# A nanobody against a YdhG-like domain-containing protein

The binder covers a face of this YdhG-like domain-containing protein made up of the N-terminal segment, several loops and the exposed sides of a few strands.

Target sequence: MQRIEAKNIDEYLAAFNEPVKTHLIRLRETIRKAAPKAEEKMSYAIPTFFLGGKNLVHFAAFAKHIGFYPTPSAIAAFAKDLKAYPTSKGAVQFPLDKPLPLTLISKMVKYRVKENTALAARKKKKQS

Starting nanobody (VHH) sequence: EVQLVESGGGLVQAGGSLRLSCVASGIDLEDSLNAWYRQPPGNERDWVATILGSRIAYADSVKGRFTVSRDNAKNTLYLQMNSLEPEDTATYYCWDLSYEIWGQGTLVTVSS

Co-folded model of the target and the binder:
């Protein structure tokens, strides 16, 4: 039976063999450094970072790539930097046979941190 | 315009079966992560299952009873629900992560 449900990111990562596992570990560490206040959780059965009362980013391993889900706003904001990669409105694919673009990923995560933090501040103001 | 439309809900007796459909327009489900959620009356939405490429994951409460499949030619997700229990009573929602959209939901009522 395929690994169907992991309860946390550690369990998710444990289900993969090298070299995929190393890619996922590096991705997780890059996100942690870019978003030190974000919580780790599982959403949609995939690794998720949560900040400011909202999901921040997700990632998942596919057979030949890693899917990264920084939301539609980040995909749009980094469209020129993402031209080398297959994208959808809210997702980008990073091939497993090449190094992850960790500097670009870090920039996208920091962009999302600013967005989530700004939205949380606006909600507090409206309640006062 | 991107849309997800669920259907196939209804009233069914415990032990019965039901197949839900989620028809997508404006996106190709083959290239996306999709999930089924359910919201029991008076409760929050609970994750039921995820399909991502060829990988499928299920919540423990539905393993062995529910099956997700995708028909790429019809751009449709299915949720086959077998051995239904009254606790499965909920509004069932389809979700797409790449576009962050929900369908409108379809109500499933399981009577004892």
């Amino acid at each position: 039976m395929q690994r169907i449900e992991a309860k946390n990111i550690d369990e998710y990562l444990a289900a993969f063999n090298e070299p995929v596992k190393t890619h996922l570990i590096r991705l997780r560490e890059t996100i942690r450094k870019a978003a030190p206040k974000a919580e780790e959780k599982m959403s949609y059965a995939i690794p998720t970072f949560f900040l400011g009362g909202k999901n921040l980013v997700h990632f998942a391993a596919f057979a030949k790539h890693i899917g990264f889900y920084p939301t539609p706003s980040a995909i749009a904001a980094f469209a020129k930097d993402l031209k080398a990669y297959p994208t959808s409105k809210g997702a980008v694919q990073f091939p497993l046979d090449k190094p992850l673009p960790l500097t670009l990923i870090s920039k996208m995560v920091k962009y999302r941190v600013k967005e989530n933090t700004a939205l949380a501040a606006r909600k507090k103001k409206k309640q006062s | 315009e991107v849309q997800l439309v669920e259907s196939g809900g209804g009233l069914v007796q415990a032990g019965g079966s039901l197949r839900l459909s989620c028809v997508a327009s404006g996106i190709d489900l083959e290239d996306s992560l999709n999930a089924w959620y359910r919201q029991p009356p008076g409760n929050e939405r609970d994750w039921v299952a995820t399909i991502l490429g060829s990988r499928i994951a299920y919540a423990d409460s539905v393993k062995g009873r529910f099956t997700v499949s995708r028909d790429n030619a019809k751009n449709t997700l299915y949720l086959q629900m077998n051995s239904l229990e009254p606790e499965d009573t909920a509004t069932y929602y389809c979700w797409d992560l790449s576009y962050e959209i929900w369908g409108q939901g379809t109500l499933v009522t399981v009577s004892s």

Numbering is sequential along each chain and follows no antibody scheme. Every structure and binding outcome here comes from computation, not measurement. Replacements are always in the binder, and each variant is compared with the parent sequence, the best design up to that point.

## Target Phe62 and the patch around Tyr69

Gly53Arg adds a long, charged side chain in CDR2, where the glycine only grazes target Phe62. The predicted effect on affinity is detrimental. The variant cannot be placed reliably on the target, so no contacts explain the result, though the site may have little room for arginine.

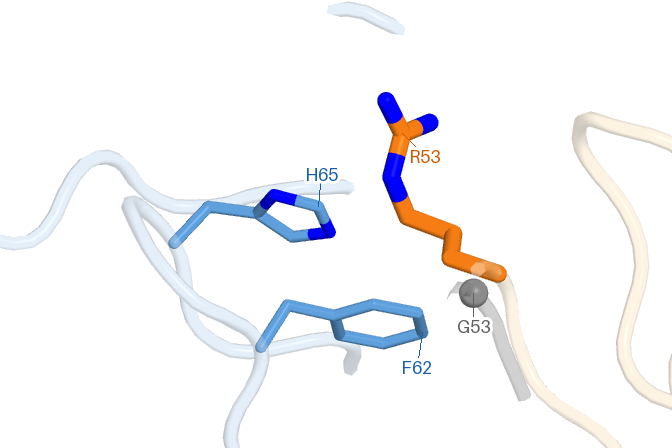
Gly53Arg overlaid on the parent's pose near target Phe62 and His65, with the old side chain gray, the new one orange and target residues blue. Dashes in these pictures mark polar contacts in a single prediction; a bond that most other predictions lack is treated as absent in the text.

Ile56Val/Leu97Met changes two loops. In CDR2, Ile56 lightly touches target Gln2 and Ile4, while in CDR3, Leu97 rests on target Tyr44, His58 and Tyr69. Engagement with the target likely intensifies, and this variant becomes the parent sequence. Val56 packs against target Met1 and Arg3 and forms backbone hydrogen bonds with Gln2 and Ile4, much as paired strands do. Met97 keeps the leucine's partners and adds Ile46, plausibly because a flexible, nonpolar chain fits well among these rings. Either replacement could account for the gain.

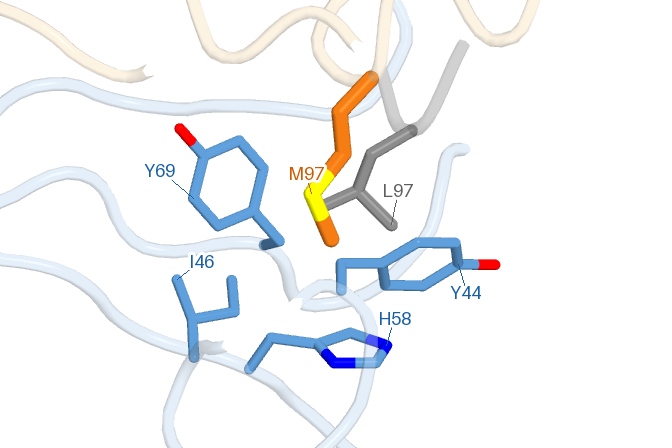
Leu97Met with target Tyr44, Ile46, His58 and Tyr69.

Met97Ser puts a small hydroxyl side chain in place of the methionine lying on target Tyr44, Ile46, His58 and Tyr69. It is predicted to hurt binding badly. No dependable pose emerges, and serine is probably too short and polar to cover this patch.

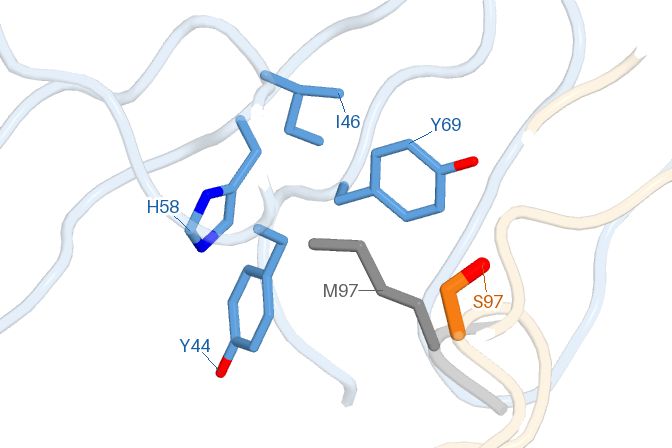
Met97Ser overlaid on the parent's pose, with target Tyr44, Ile46, His58 and Tyr69.

## The target's N-terminal segment and the Ser88 loop

Ser54Arg/Arg55Phe replaces a serine that shares a backbone hydrogen bond with target Gln2 and an arginine that lies against target Ile4 and Phe16. The computed change in binding is a decrease. Arg54 contacts target Met1 and Ile4 and hydrogen bonds to the backbones of Ile4 and Ala15, while Phe55 meets Ile4, Tyr12, Ala15 and Phe16. However, binder Ile51 and Val56 lose target Met1, and Val56 loses its bond to Gln2. The disturbed pairing may outweigh the new contacts.

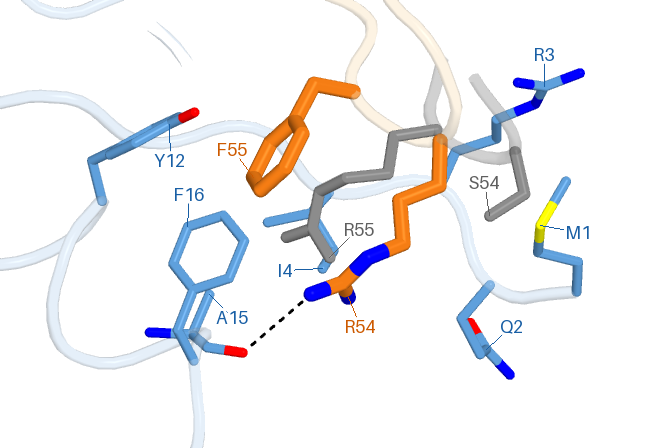
Ser54Arg/Arg55Phe with target Met1 to Ile4, Tyr12, Ala15 and Phe16.

Gly53Arg/Tyr99Glu alters the glycine skimming target Met1 and Phe62 and a CDR3 tyrosine resting on target Ser88 and Lys89. The binder's modelled hold on the target loosens. Arg53 lies on Phe62, Glu99 keeps only Ser88, and binder Ser54 loses its bond to target Gln2. Arg53 is the likelier cause, since it also fares worse on its own.

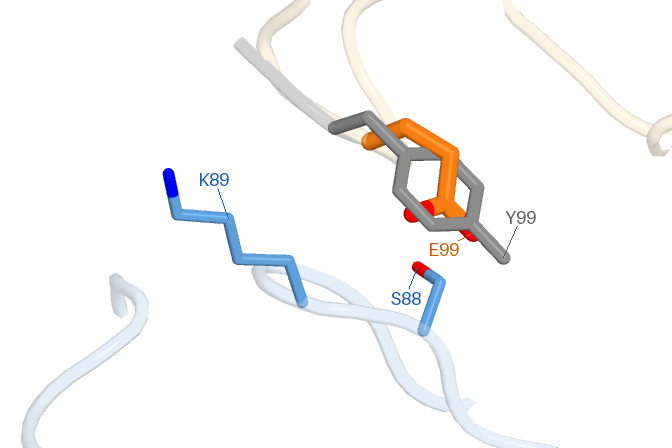
Tyr99Glu with target Ser88 and Lys89.

Tyr58Glu/Met97Ser swaps out a tyrosine that leans on target Arg3, along with the methionine on the patch around target Tyr69. The expected effect on affinity is severely detrimental, and no credible pose is found. Met97Ser alone has a similar effect, so little can be concluded about Glu58.

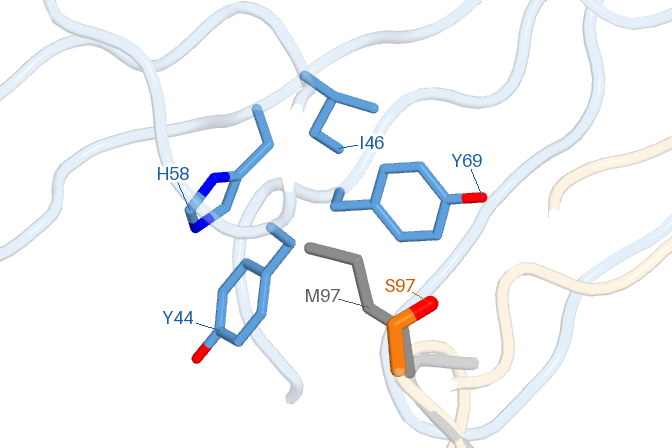
Met97Ser overlaid on the parent's pose beside target Tyr44, Ile46, His58 and Tyr69.

## The edges of the site, from target Phe62 to Gly90

Ser32Tyr/Gly53Phe installs two aromatic rings. Ser32, in CDR1, only brushes target Phe62, as does Gly53, which also skims Met1. Engagement with the target likely fades sharply. The complex is too uncertain to read for contacts, but two rings may crowd the space around Phe62.

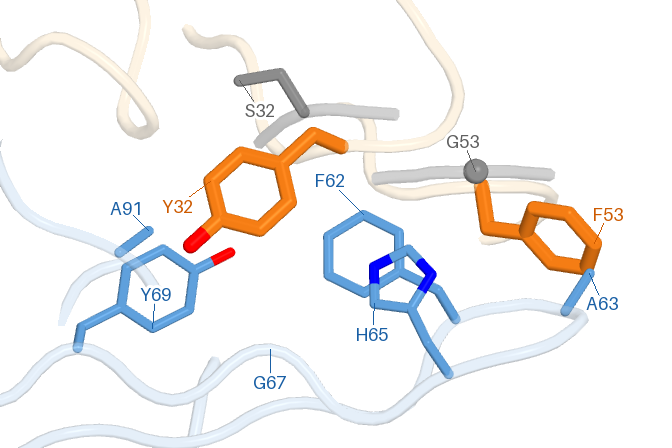
Ser32Tyr/Gly53Phe overlaid on the parent's pose, with target Phe62, Ala63, His65 and Tyr69.

Ser32His/Tyr99Glu changes the same serine near target Phe62 and the tyrosine on target Ser88 and Lys89. The pair is predicted to help binding and is carried into the parent sequence. His32 and Glu99 make only slight contact with those same partners, while binder Asp31 now reaches target His65. Glutamate might benefit from the positive charge of Lys89, but no salt bridge appears, and the contacts do not settle which replacement matters.

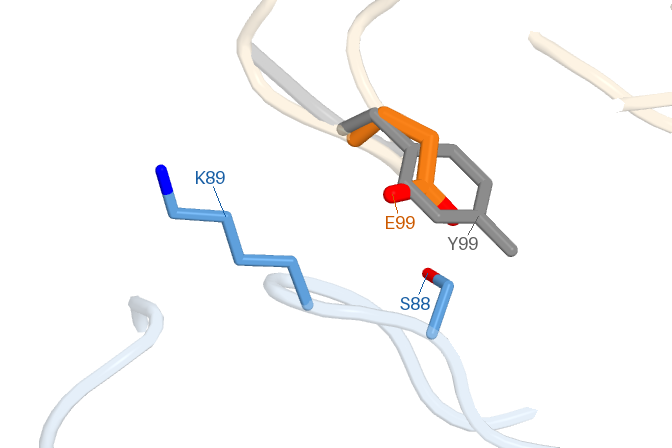
Tyr99Glu beside target Ser88 and Lys89.

Leu52Ala shortens a CDR2 side chain that sits against target Phe62. The computed change in binding is an increase, and Ala52 joins the parent sequence. Alanine still reaches Phe62, while binder Thr50 gains target Ala45 and binder Arg55 moves against the like-charged target Arg3. Some contacts disappear, including the hydrogen bonds from Thr50 to target Tyr44 and from Ser54 to target Gln2. Less bulk may let the loop settle more comfortably, though this mixed exchange gives no clear explanation.

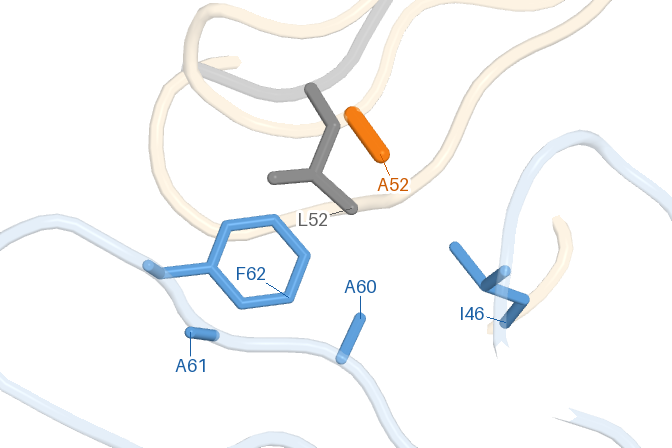
Leu52Ala with target Ile46, Ala60, Ala61 and Phe62.

Met97Lys/Glu100Phe replaces the methionine spanning target Tyr44, Ile46, His58 and Tyr69 and a glutamate that contacts target Pro72. The predicted hold on the target loosens. Phe100 touches Pro72, Lys89 and Gly90, but Lys97 retains only His58 and Tyr69, and binder Trp95 loses target Tyr44. Lysine has roughly methionine's reach, so its charged tip may be what suits this largely nonpolar patch poorly. The effect of Phe100 cannot be separated out.

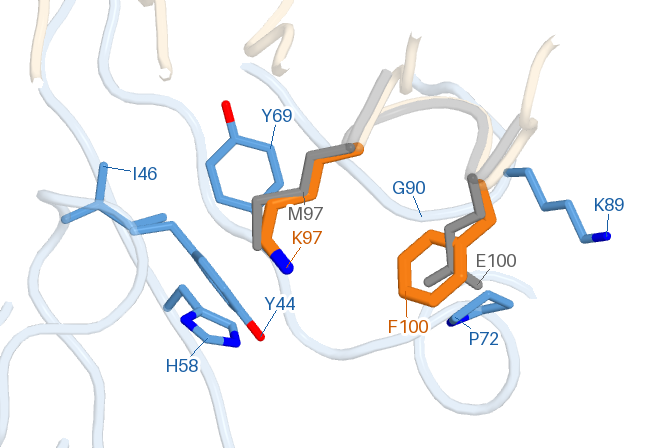
Met97Lys/Glu100Phe with target Tyr44, Ile46, His58, Tyr69, Pro72, Lys89 and Gly90.

Gly53Gln/Ser98Gln enlarges the glycine near target Phe62 and a CDR3 serine whose backbone hydrogen bonds to target Ser88 and Gly90. The modelled effect on affinity is strongly detrimental. Gln53 contacts Phe62 and Ala63 and bonds to the Ala63 backbone, while Gln98 keeps both backbone bonds and adds Tyr69 and Ala91. These added contacts do not explain the drop, although fitting larger polar groups into tight spaces may carry a cost.

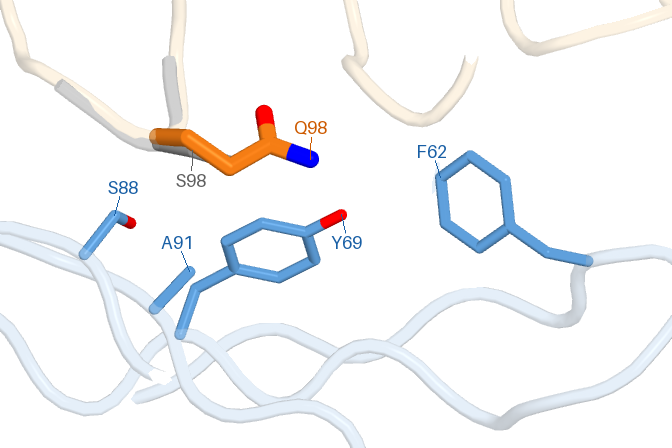
Ser98Gln with target Phe62, Tyr69, Ser88 and Ala91.

## The CDR2 and CDR3 contacts with target Ile4 and Gly90

Arg55Gly/Ala57Leu removes an arginine lying on target Arg3, Tyr12 and Phe16 and enlarges an alanine that touches target Glu5. Engagement with the target likely fades a great deal. Gly55 makes only glancing contact with Ile4, Leu57 meets Glu5 and Ala45, and binder Ala52 loses target Phe62. Relief from the like charge of Arg3 seems not to make up for the lost packing, though a floppier backbone or the bulk of Leu57 could also contribute.

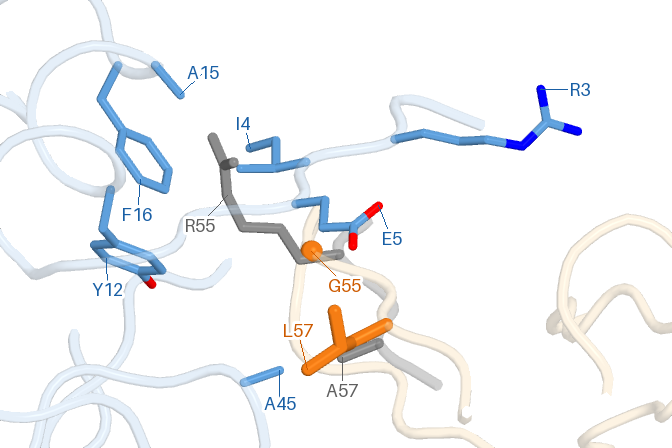
Arg55Gly/Ala57Leu with target Arg3, Ile4, Glu5, Tyr12, Phe16 and Ala45.

Met97Asn/Ser98Lys changes the methionine on the patch around target Tyr69 and the adjacent serine bonded to target Ser88 and Gly90. It is predicted to hurt binding greatly, and the binder has no reliable placement. Asparagine probably shares serine's shortcomings at position 97, and lysine may be too large at 98.

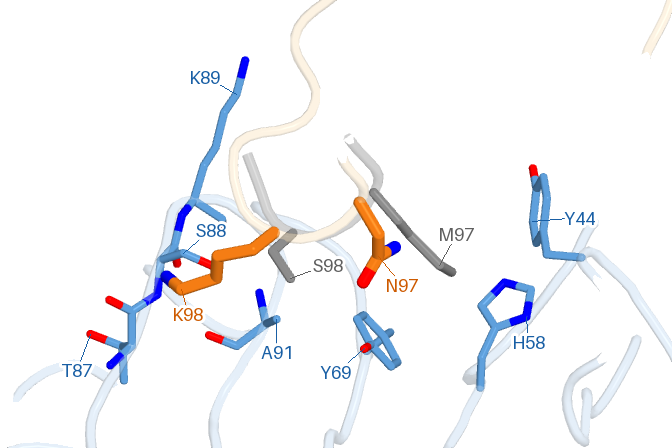
Met97Asn/Ser98Lys overlaid on the parent's pose, with target Tyr44, His58, Tyr69, Ser88 and Ala91.

Leu33Phe/Ser98Lys combines the same replacement of the serine at the target's Ser88 loop with one in CDR1, where Leu33 lies on target Tyr44 and Ile46. The computed change in binding is a steep decrease. The pose is again uncertain, and crowding at either position is plausible.

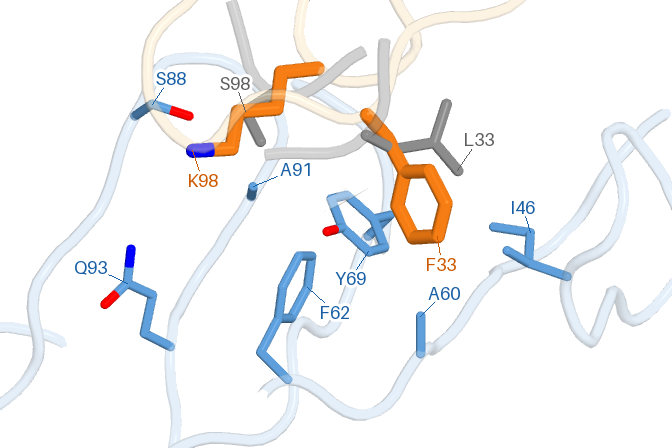
Leu33Phe/Ser98Lys with target Ile46, Phe62, Tyr69, Ser88 and Ala91.

Arg55Phe, now by itself, replaces the arginine against target Arg3, Tyr12 and Phe16. The predicted hold on the target is essentially unchanged, and the parent sequence keeps Arg55. The ring contacts target Ile4, Ala6, Tyr12, Ala15 and Phe16, which suggests that packing matters more here than charge. It also points toward Ser54Arg as the liability in the earlier pair, although that variant has a different parent.

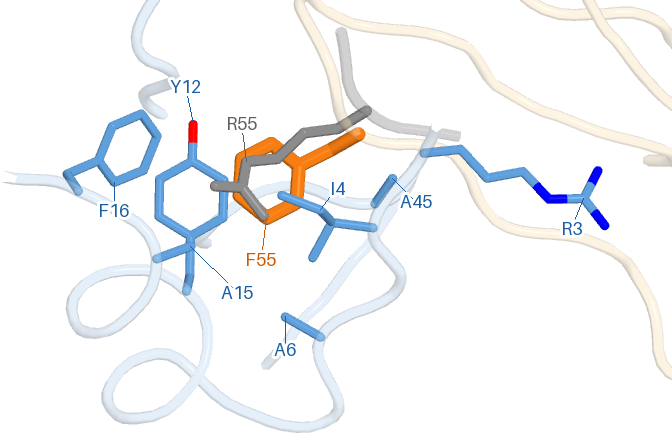
Arg55Phe with target Arg3, Ile4, Ala6, Tyr12, Ala15 and Phe16.

Ala57Pro/Ser98Lys replaces the alanine on target Glu5 and the serine bonded to target Ser88 and Gly90. The expected effect on affinity is heavily detrimental. Pro57 contacts Ala45 instead of Glu5, while Lys98 presses against Ser88 and Ala91 and keeps only the Gly90 bond. Proline may strain the CDR2 strand, but Lys98 is common to several large predicted losses, perhaps because it is too long for the space and brings positive charge near target Lys89.

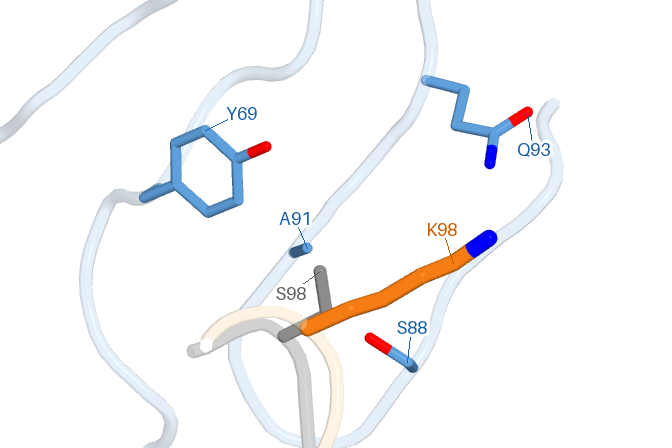
Ser98Lys with target Tyr69, Ser88, Ala91 and Gln93.

Ala57Ser/Ser98Ala adds a hydroxyl to the alanine beside target Glu5 and removes one from the serine at target Ser88 and Gly90. Engagement with the target likely intensifies, and both replacements are kept. Ser57 hydrogen bonds to the backbone of target Ile4, and Ala98 preserves both backbone bonds, so the hydroxyl at 98 appears dispensable. Binder Ser54 regains its bond to target Gln2, binder Asp31 bonds to target His65, and binder Arg55 moves away from target Arg3. The gain cannot be assigned to either replacement alone.

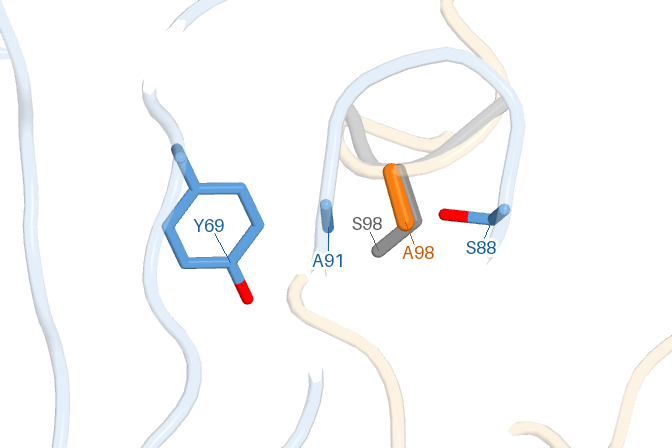
Ser98Ala with target Tyr69, Ser88 and Ala91.

## The whole interface

This last variant is the best design overall, with a confidently modelled interface and far better predicted binding than the start. It carries Ser32His/Leu52Ala/Ile56Val/Ala57Ser/Leu97Met/Ser98Ala/Tyr99Glu.

Final sequence: EVQLVESGGGLVQAGGSLRLSCVASGIDLEDHLNAWYRQPPGNERDWVATIAGSRVSYADSVKGRFTVSRDNAKNTLYLQMNSLEPEDTATYYCWDMAEEIWGQGTLVTVSS

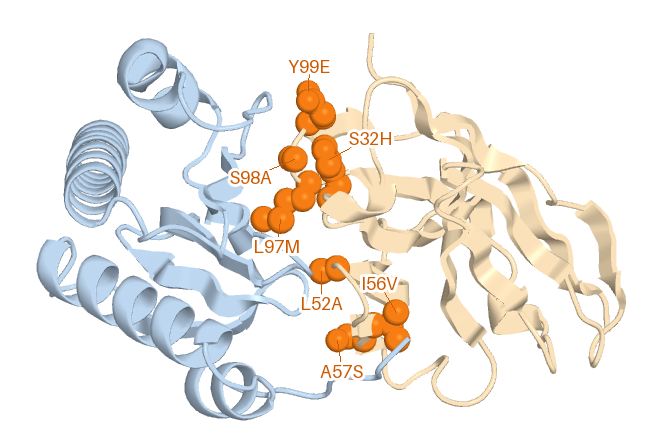
The final complex, with the target pale blue, the binder pale orange and side chains that differ from the start as orange spheres.

The predictions favor a flexible, nonpolar side chain such as methionine at binder position 97, covering target Tyr44, Ile46, His58 and Tyr69, with binder Leu33, Thr50 and Trp95 packing alongside. Every variant with a short polar or a charged residue at 97 fares worse. Position 98 does best when small, with its backbone bonded to target Ser88 and Gly90. Variants with glutamine or lysine there fare far worse, although neither is tested alone.

Along the target's N-terminal segment, the predictions favor backbone pairing with Gln2 and Ile4 through binder Ser54 and Val56, supported by Ser57. Position 55 appears to need a substantial side chain against target Phe16, and arginine and phenylalanine serve about equally. Beside target Phe62, the favored binder residues are alanine at 52 and glycine at 53, while histidine at 32 is accommodated. The main things to avoid are added bulk at 53 and 98 and the loss of nonpolar cover at 97, even when a variant makes new contacts elsewhere.